Scientist: The target is a pentapeptide repeat-containing protein from Micromonospora.

Target sequence: GGADRRGAHLLGVDLRRVDLRRANLRGALLIGADLRGADLSLADVTGADLRGADLRGADLRRTLFLHQTQLDAARGDAHTGLPQTLTRPAHWTALPLTPVRQPARSPARRGRRR

Starting minibinder: MSEGDLSLEELEETLRQFADEEYLERQVRHYGSPRRVRREIAKEVARLLEAGEGLSPREQRRLRRTVRRAEKRFRRVMRRIERRRRR

This is the structural model for those sequences.
Amino acid sequence: GGADRRGAHLLGVDLRRVDLRRANLRGALLIGADLRGADLSLADVTGADLRGADLRGADLRRTLFLHQTQLDAARGDAHTGLPQTLTRPAHWTALPLTPVRQPARSPARRGRRR
Amino acid sequence: MSEGDLSLEELEETLRQFADEEYLERQVRHYGSPRRVRREIAKEVARLLEAGEGLSPREQRRLRRTVRRAEKRFRRVMRRIERRRRR
Repeated sequence: GGADRRGAHLLGVDLRRVDLRRANLRGALLIGADLRGADLSLADVTGADLRGADLRGADLRRTLFLHQTQLDAARGDAHTGLPQTLTRPAHWTALPLTPVRQPARSPARRGRRR
Repeated sequence: MSEGDLSLEELEETLRQFADEEYLERQVRHYGSPRRVRREIAKEVARLLEAGEGLSPREQRRLRRTVRRAEKRFRRVMRRIERRRRR
């Protein structure tokens, strides 16, 4: 199977766009981990600690044993793939309170010039 | 996206894990309730079968056999765990 990360200490680790398919993440300490774009299909996240983890763009649609409380403790966005049974946390769409900041996705992500 | 690339072997390995006694003991400890574990596992099994819809008909038949065997073992293991908790 996938990588065995049972109880692994992965605090703040950069896992962007990593293939974590079938990974054993039971009890993993993923506090503050950067999981942007990661593929977590069939990963077992039972009891994993996702406080402050960055799930923007990650694919969790087929992640095993994922619960709402884990999502609520993490950061994500509209592109984070979620199981149909879970609700996207409201704070994921909360806008920064600094409106002078240029939206990162407004000019660059729309490279198709409307 | 790799969501449609799950192999029969991957799905069967996951199903067998769901019937493993040590695994189920950890799940019961985490959720605090054998009833909750039964519900969560049933949900995940349904999702594994959905993921298997891209397999050939022969492979799908084998997957269903594996599910039946895993479910039988699962019930036996869960009853054993439930008995231990009543003591």

Every structure and binding outcome here is a computed prediction, not a measurement.

Does T14V with R26D favour or disfavour binding?

Colleague: The pair is predicted to favour binding and enters the working design. Binder Arg26 sits near the target's Arg6 and Arg26, and aspartate turns that likely repulsion into salt bridges. Binder Thr14 only grazes target Leu64, whereas the more hydrophobic valine rests against Leu42 and Leu64. Either substitution could outweigh binder Glu3 losing its salt bridge to target Arg61.

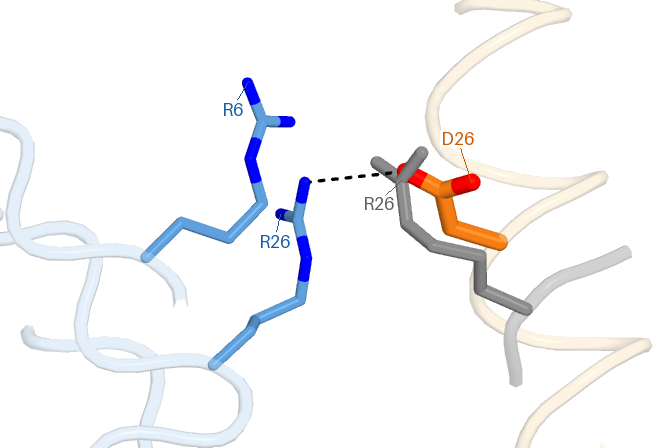
R26D, with the old side chain in gray, the new one in orange, and target Arg6 and Arg26 in blue. Only one of the repeated predictions is pictured each time, with dashes for its possible hydrogen bonds; a bond that most other predictions lack is treated as absent in the text.

Scientist: What would you anticipate from Y23R with Y31L?

Colleague: A predicted decline, so both tyrosines stay. Binder Tyr23 lies against target Arg26 and hydrogen-bonds to Asp44. Arginine forms a salt bridge with Asp44 but brings positive charge beside Arg26, which may cancel the benefit. At binder position 31, leucine trades faint contact with target Phe65 and His67 for packing against Thr46.

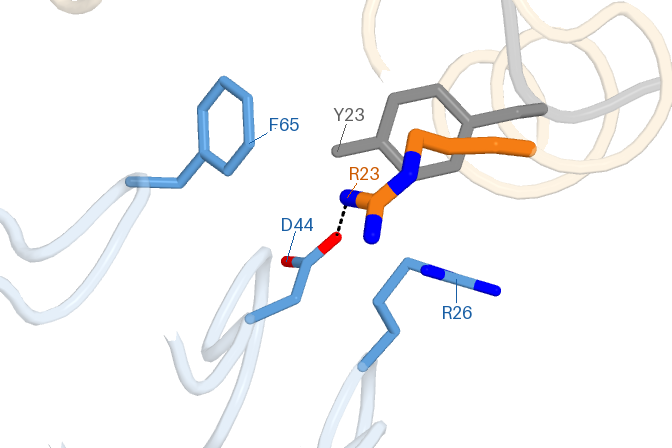
Y23R beside target Arg26, Asp44 and Phe65.

Scientist: True or false: Q17F with R47Q would outperform the working design.

Colleague: False, it is predicted to fall far short. Binder Arg47 hydrogen-bonds to the target backbone at Arg61 and Thr63, while binder Gln17 hardly reaches target Asp44. The variant has no reliable placement on the target, so contacts cannot show which substitution is responsible.

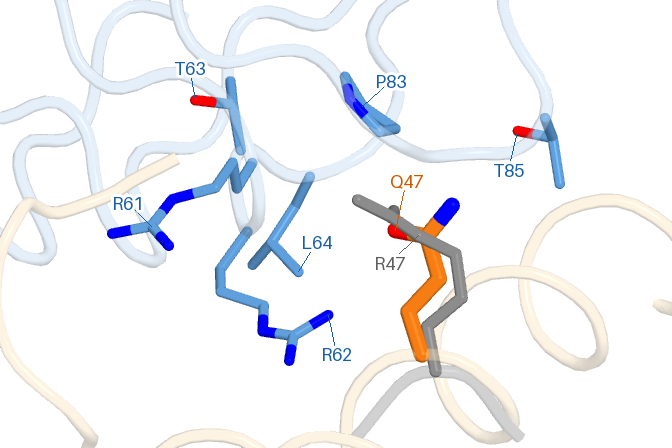
R47Q laid onto the earlier pose, near target Arg61, Thr63 and Pro83.

Scientist: Are M1V, Q27L and E44A together enhancing, neutral or detrimental for affinity?

Colleague: Strongly detrimental in the prediction, with no dependable bound arrangement. Binder Met1 has no lasting contact, but Gln27 hydrogen-bonds to target Thr46. Binder Glu44 lies across target Leu64 and Phe65 and hydrogen-bonds to the latter's backbone. Leucine and alanine side chains cannot make those bonds, which may contribute.

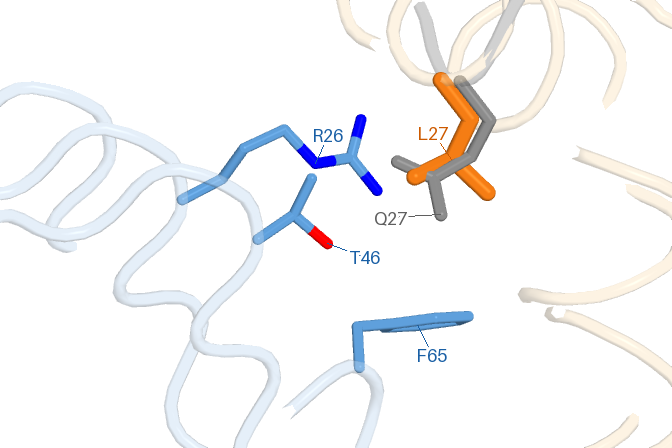
Q27L with target Arg26, Thr46 and Phe65.

Scientist: Does M1P with R47M help or hinder binding?

Colleague: It is predicted to help, and both carry forward. Binder position 1 still has no steady contact. Met47, in the third helix, gives up arginine's bonds to the target backbone and rests against target Arg62, while binder Glu50 gains a hydrogen bond to target Gln84. A flexible, uncharged hydrophobic chain may suit this arginine-rich patch.

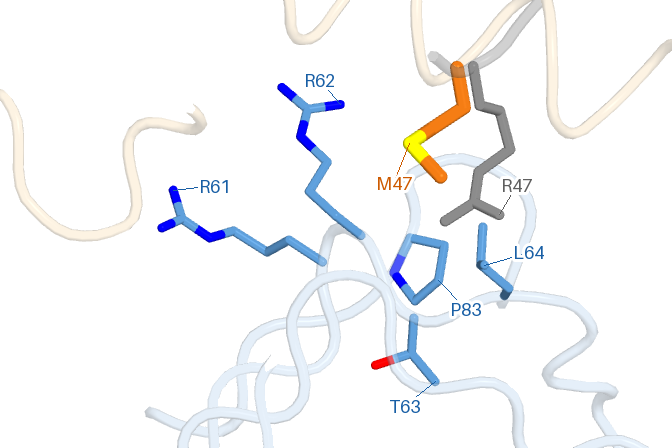
R47M near target Arg61, Arg62 and Thr63.

Scientist: What should I expect from L6P with Y31M?

Colleague: Weaker predicted binding, so the working design stands. In the binder's opening loop, Leu6 touches target Leu42 and Arg62, but proline here keeps only Leu42. Binder position 31 shifts from target His67 to Thr46 and Phe65. With contacts both gained and lost, the cause is unclear.

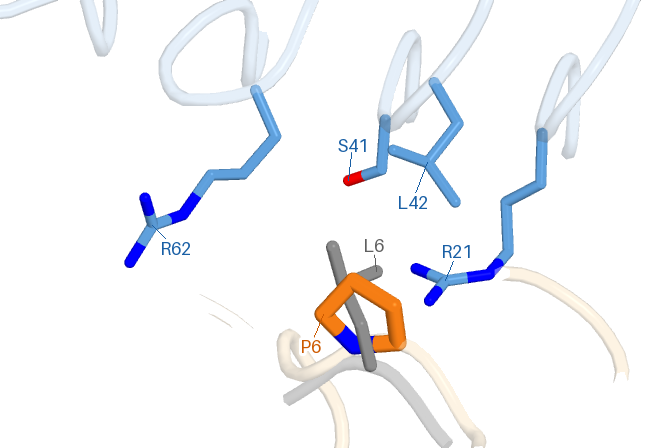
L6P beside target Arg21, Leu42 and Arg62.

Scientist: True or false: a variant with E3K, D26S and A51E would beat the working design.

Colleague: False, its computed binding is far poorer and its placement uncertain. In the working design, binder Glu3 makes a backbone hydrogen bond to target Arg61, binder Asp26 now only brushes target Arg26, and binder Ala51 meets target Arg62. Adding lysine and removing aspartate near arginines could be unfavourable, and glutamate may not fit where alanine does.

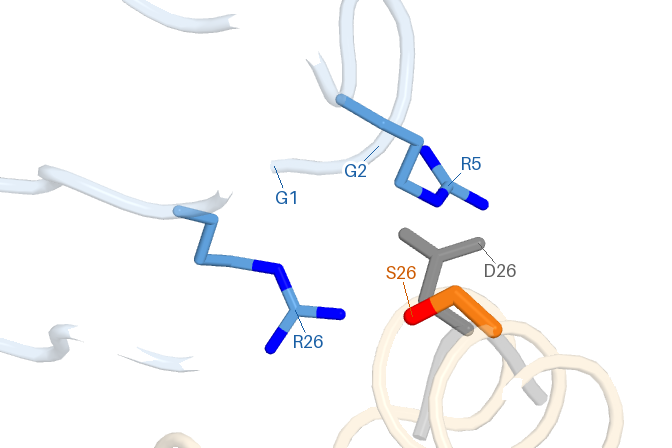
D26S laid onto the earlier pose, with target Arg5 and Arg26.

Scientist: How would you classify F18M, R36N and E44P together?

Colleague: Highly detrimental to predicted affinity, leaving no trustworthy complex. Binder Phe18 and Glu44 both cover target Leu64 and Phe65, while binder Arg36 scarcely meets target His67. Methionine removes an aromatic ring from that hydrophobic patch, and proline probably distorts the third helix.

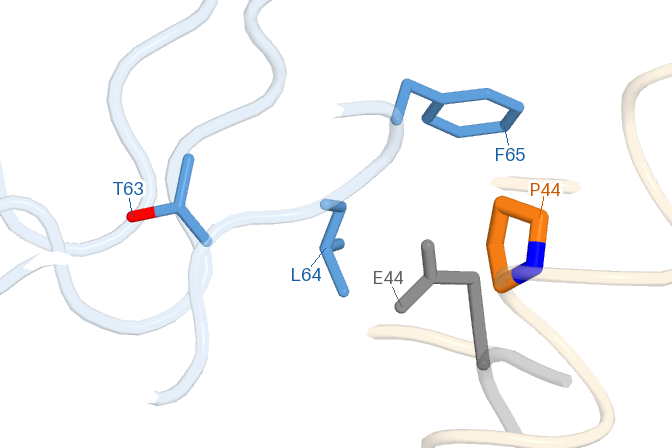
E44P next to target Thr63, Leu64 and Phe65.

Scientist: Do L6P, H30L and I41V together favour or disfavour binding?

Colleague: They favour it in the model, and all join the working design. Binder His30 touches target Thr46, while leucine also reaches target Arg26, perhaps along its hydrocarbon stem. Binder Val41 keeps isoleucine's contact with target Phe65, and binder Pro6 now retains both target Leu42 and Arg62. The salt bridge between binder Asp26 and target Arg26 also returns. Since L6P appears in a losing variant too, its own contribution is unresolved.

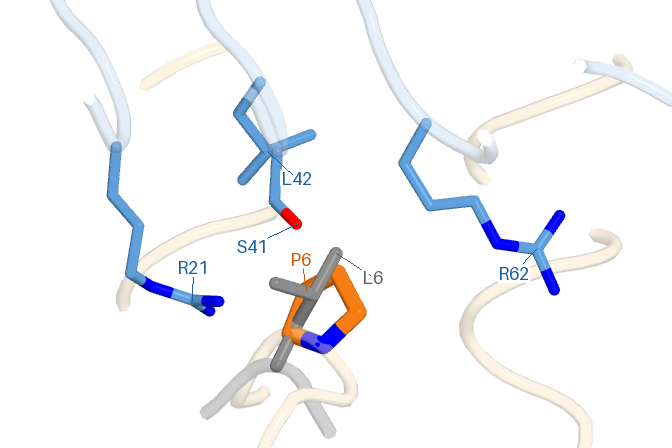
L6P with target Ser41, Leu42 and Arg62.

Scientist: What outcome would you anticipate for E40A with E44L?

Colleague: A steep predicted decline, with no settled binding position. Binder Glu40 leans on target Phe65 and His67, and alanine would offer less surface. Leucine could in principle pack as binder Glu44 does, but its side chain cannot hydrogen-bond to the target backbone.

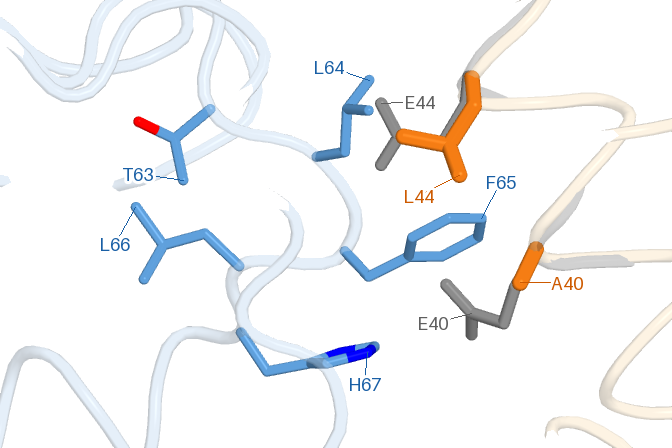
E44L and E40A laid onto the earlier pose, near target Leu64, Phe65 and His67.

Scientist: True or false: E3P, D5E and Y31M together would outperform the working design.

Colleague: True, according to the prediction, and they carry forward. Binder Asp5 only skims target Arg21 and Arg61, whereas the longer glutamate forms a salt bridge with Arg62. Binder position 3 gains just a glancing contact with target Arg61. Binder Met31 keeps contact with target Thr46 and Phe65 but loses tyrosine's hydrogen bond to His67, which now bonds to binder Glu40. The salt bridge plausibly helps, though no variant isolates it.

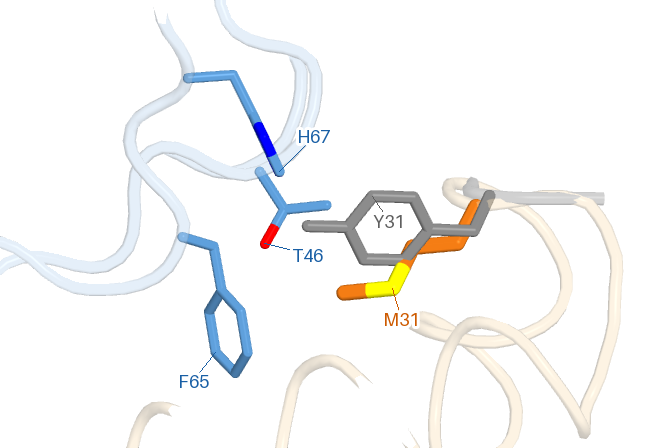
Y31M among target Thr46, Phe65 and His67.

Scientist: Is the combination of Y23E, E44Y and M47Y enhancing, neutral or detrimental?

Colleague: Severely detrimental to modelled binding, with no credible placement. Glutamate at binder position 23 would put negative charge beside target Asp44, tyrosine's hydrogen-bond partner. Bulky rings at binder positions 44 and 47 might also disturb the fit against target Phe65 and Arg62.

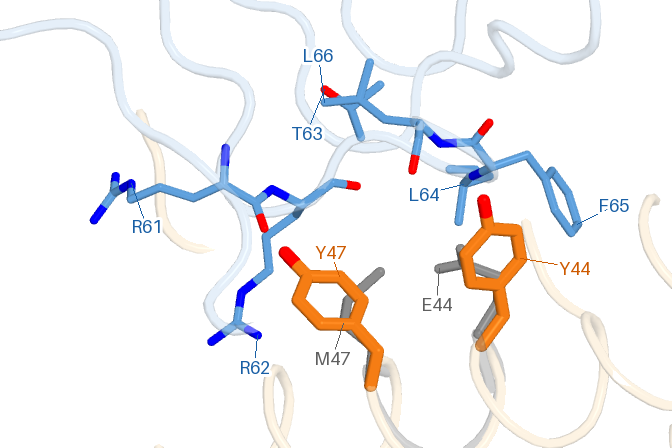
E44Y and M47Y laid onto the earlier pose, beside target Arg62, Leu64 and Phe65.

Scientist: Would P6L, Q27L and E44A work for or against binding?

Colleague: Against it, in the prediction. Binder Leu6 keeps proline's partners, but Leu27 loses the hydrogen bonds to target Asp44 and Thr46, despite gaining contact with Phe65. Binder Ala44 still touches target Phe65 but loses its backbone bond and the Leu64 contact. Binder Glu5 also loses its salt bridge. The added hydrophobic contact apparently cannot replace these interactions.

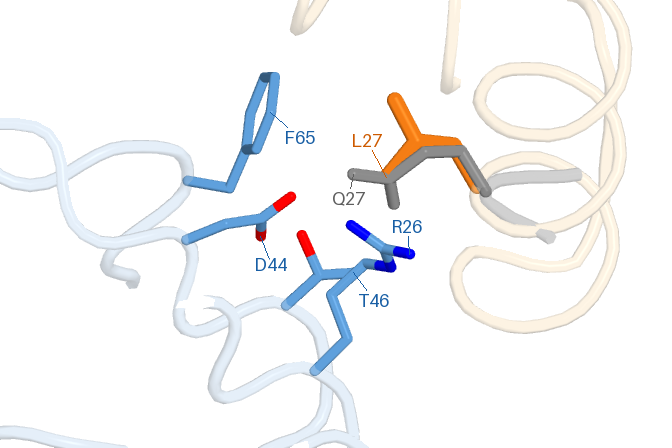
Q27L near target Asp44, Thr46 and Phe65.

Scientist: What would you expect from G4E with L30T?

Colleague: A drop in predicted binding. Binder Gly4 makes a backbone hydrogen bond to target Arg21 that glutamate loses, perhaps because the loop needs glycine's flexibility. At binder position 30, the shorter threonine keeps target Thr46 but no longer reaches target Arg26.

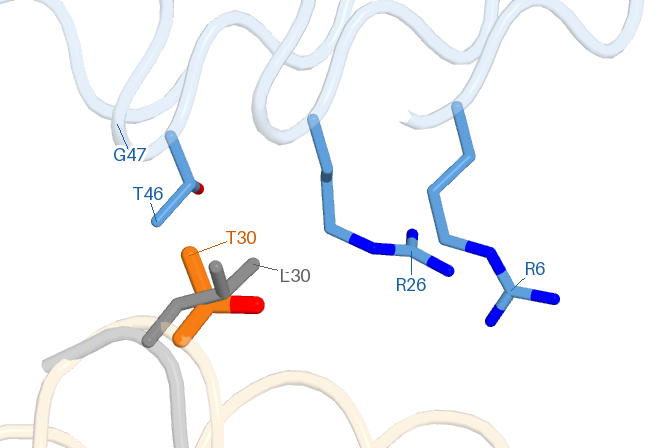
L30T with target Arg6, Arg26 and Thr46.

Scientist: True or false: E10W, E40R and E44K together would improve on the working design.

Colleague: False, they are predicted to do far worse, with no convincing docked structure. Tryptophan cannot reproduce binder Glu10's salt bridges to target Arg21 and Arg22. The other substitutions reverse charges facing target Phe65 and His67, probably disrupting hydrogen bonds and making the binder less suited to an arginine-rich surface.

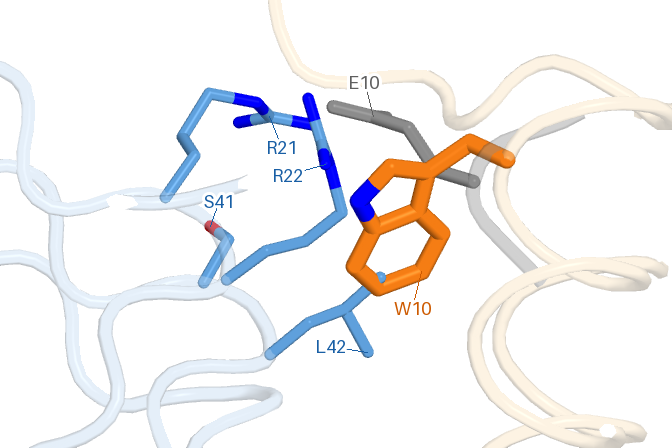
E10W laid onto the earlier pose, beside target Arg21 and Arg22.

Scientist: How would you classify V14F with L30M?

Colleague: Very detrimental to computed affinity, and the binder's position becomes uncertain. Binder Val14 nestles against target Leu42 and Leu64, where phenylalanine may be too large. Methionine might also fit target Arg26 and Thr46 less well than binder Leu30 does, but the effects cannot be separated.

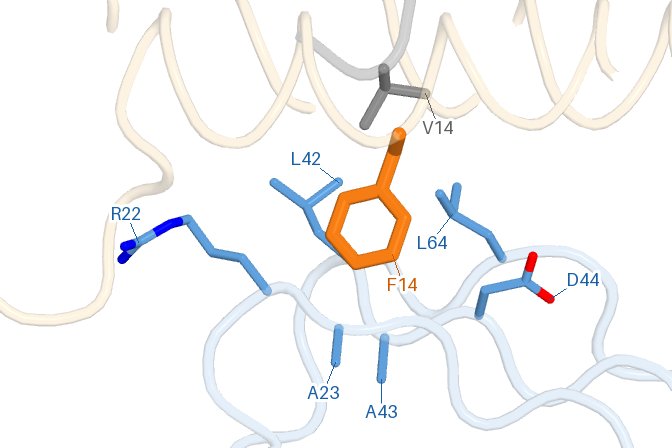
V14F near target Leu42, Asp44 and Leu64.

Scientist: Which design is best overall?

Colleague: The working design carrying M1P, E3P, D5E, L6P, T14V, R26D, H30L, Y31M, I41V and R47M. It is predicted to bind far better than the start, with a confidently modelled interface.

Final sequence: PSPGEPSLEELEEVLRQFADEEYLEDQVRLMGSPRRVRREVAKEVAMLLEAGEGLSPREQRRLRRTVRRAEKRFRRVMRRIERRRRR

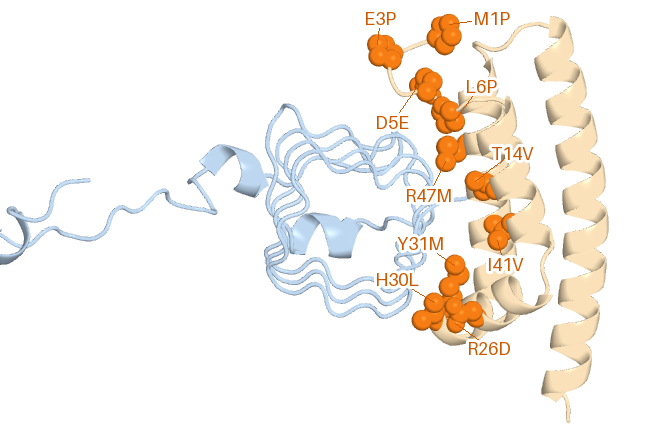
The final complex, with the target pale blue, the binder pale orange, and side chains that differ from the start as orange spheres.

Scientist: What does this target want from a binder?

Colleague: The predictions favour acidic side chains facing its arginines: binder Glu5 and Glu50 at target Arg62, Glu10 at target Arg21 and Arg22, Glu13 at target Arg22, and Asp26 at target Arg6 and Arg26. They also favour hydrophobic cover, with compact Pro6 and Val14 over target Leu42, Phe18, Met31 and Val41 around target Phe65, Leu30 across target Arg26 and Thr46, and Met47 and Ala51 against target Arg62.

They favour keeping the hydrogen bonds from binder Tyr23 and Gln27 to target Asp44, from Glu40 to target His67, and from Glu44 to the target's Phe65 backbone. Every variant replacing binder Glu44 fares worse, though always alongside other substitutions. As far as grouped substitutions can show, the predictions argue against positive charge near the target's arginines, a bulky ring at binder position 14, and trading the hydrogen bonds at positions 27 and 44 for hydrophobic contact alone.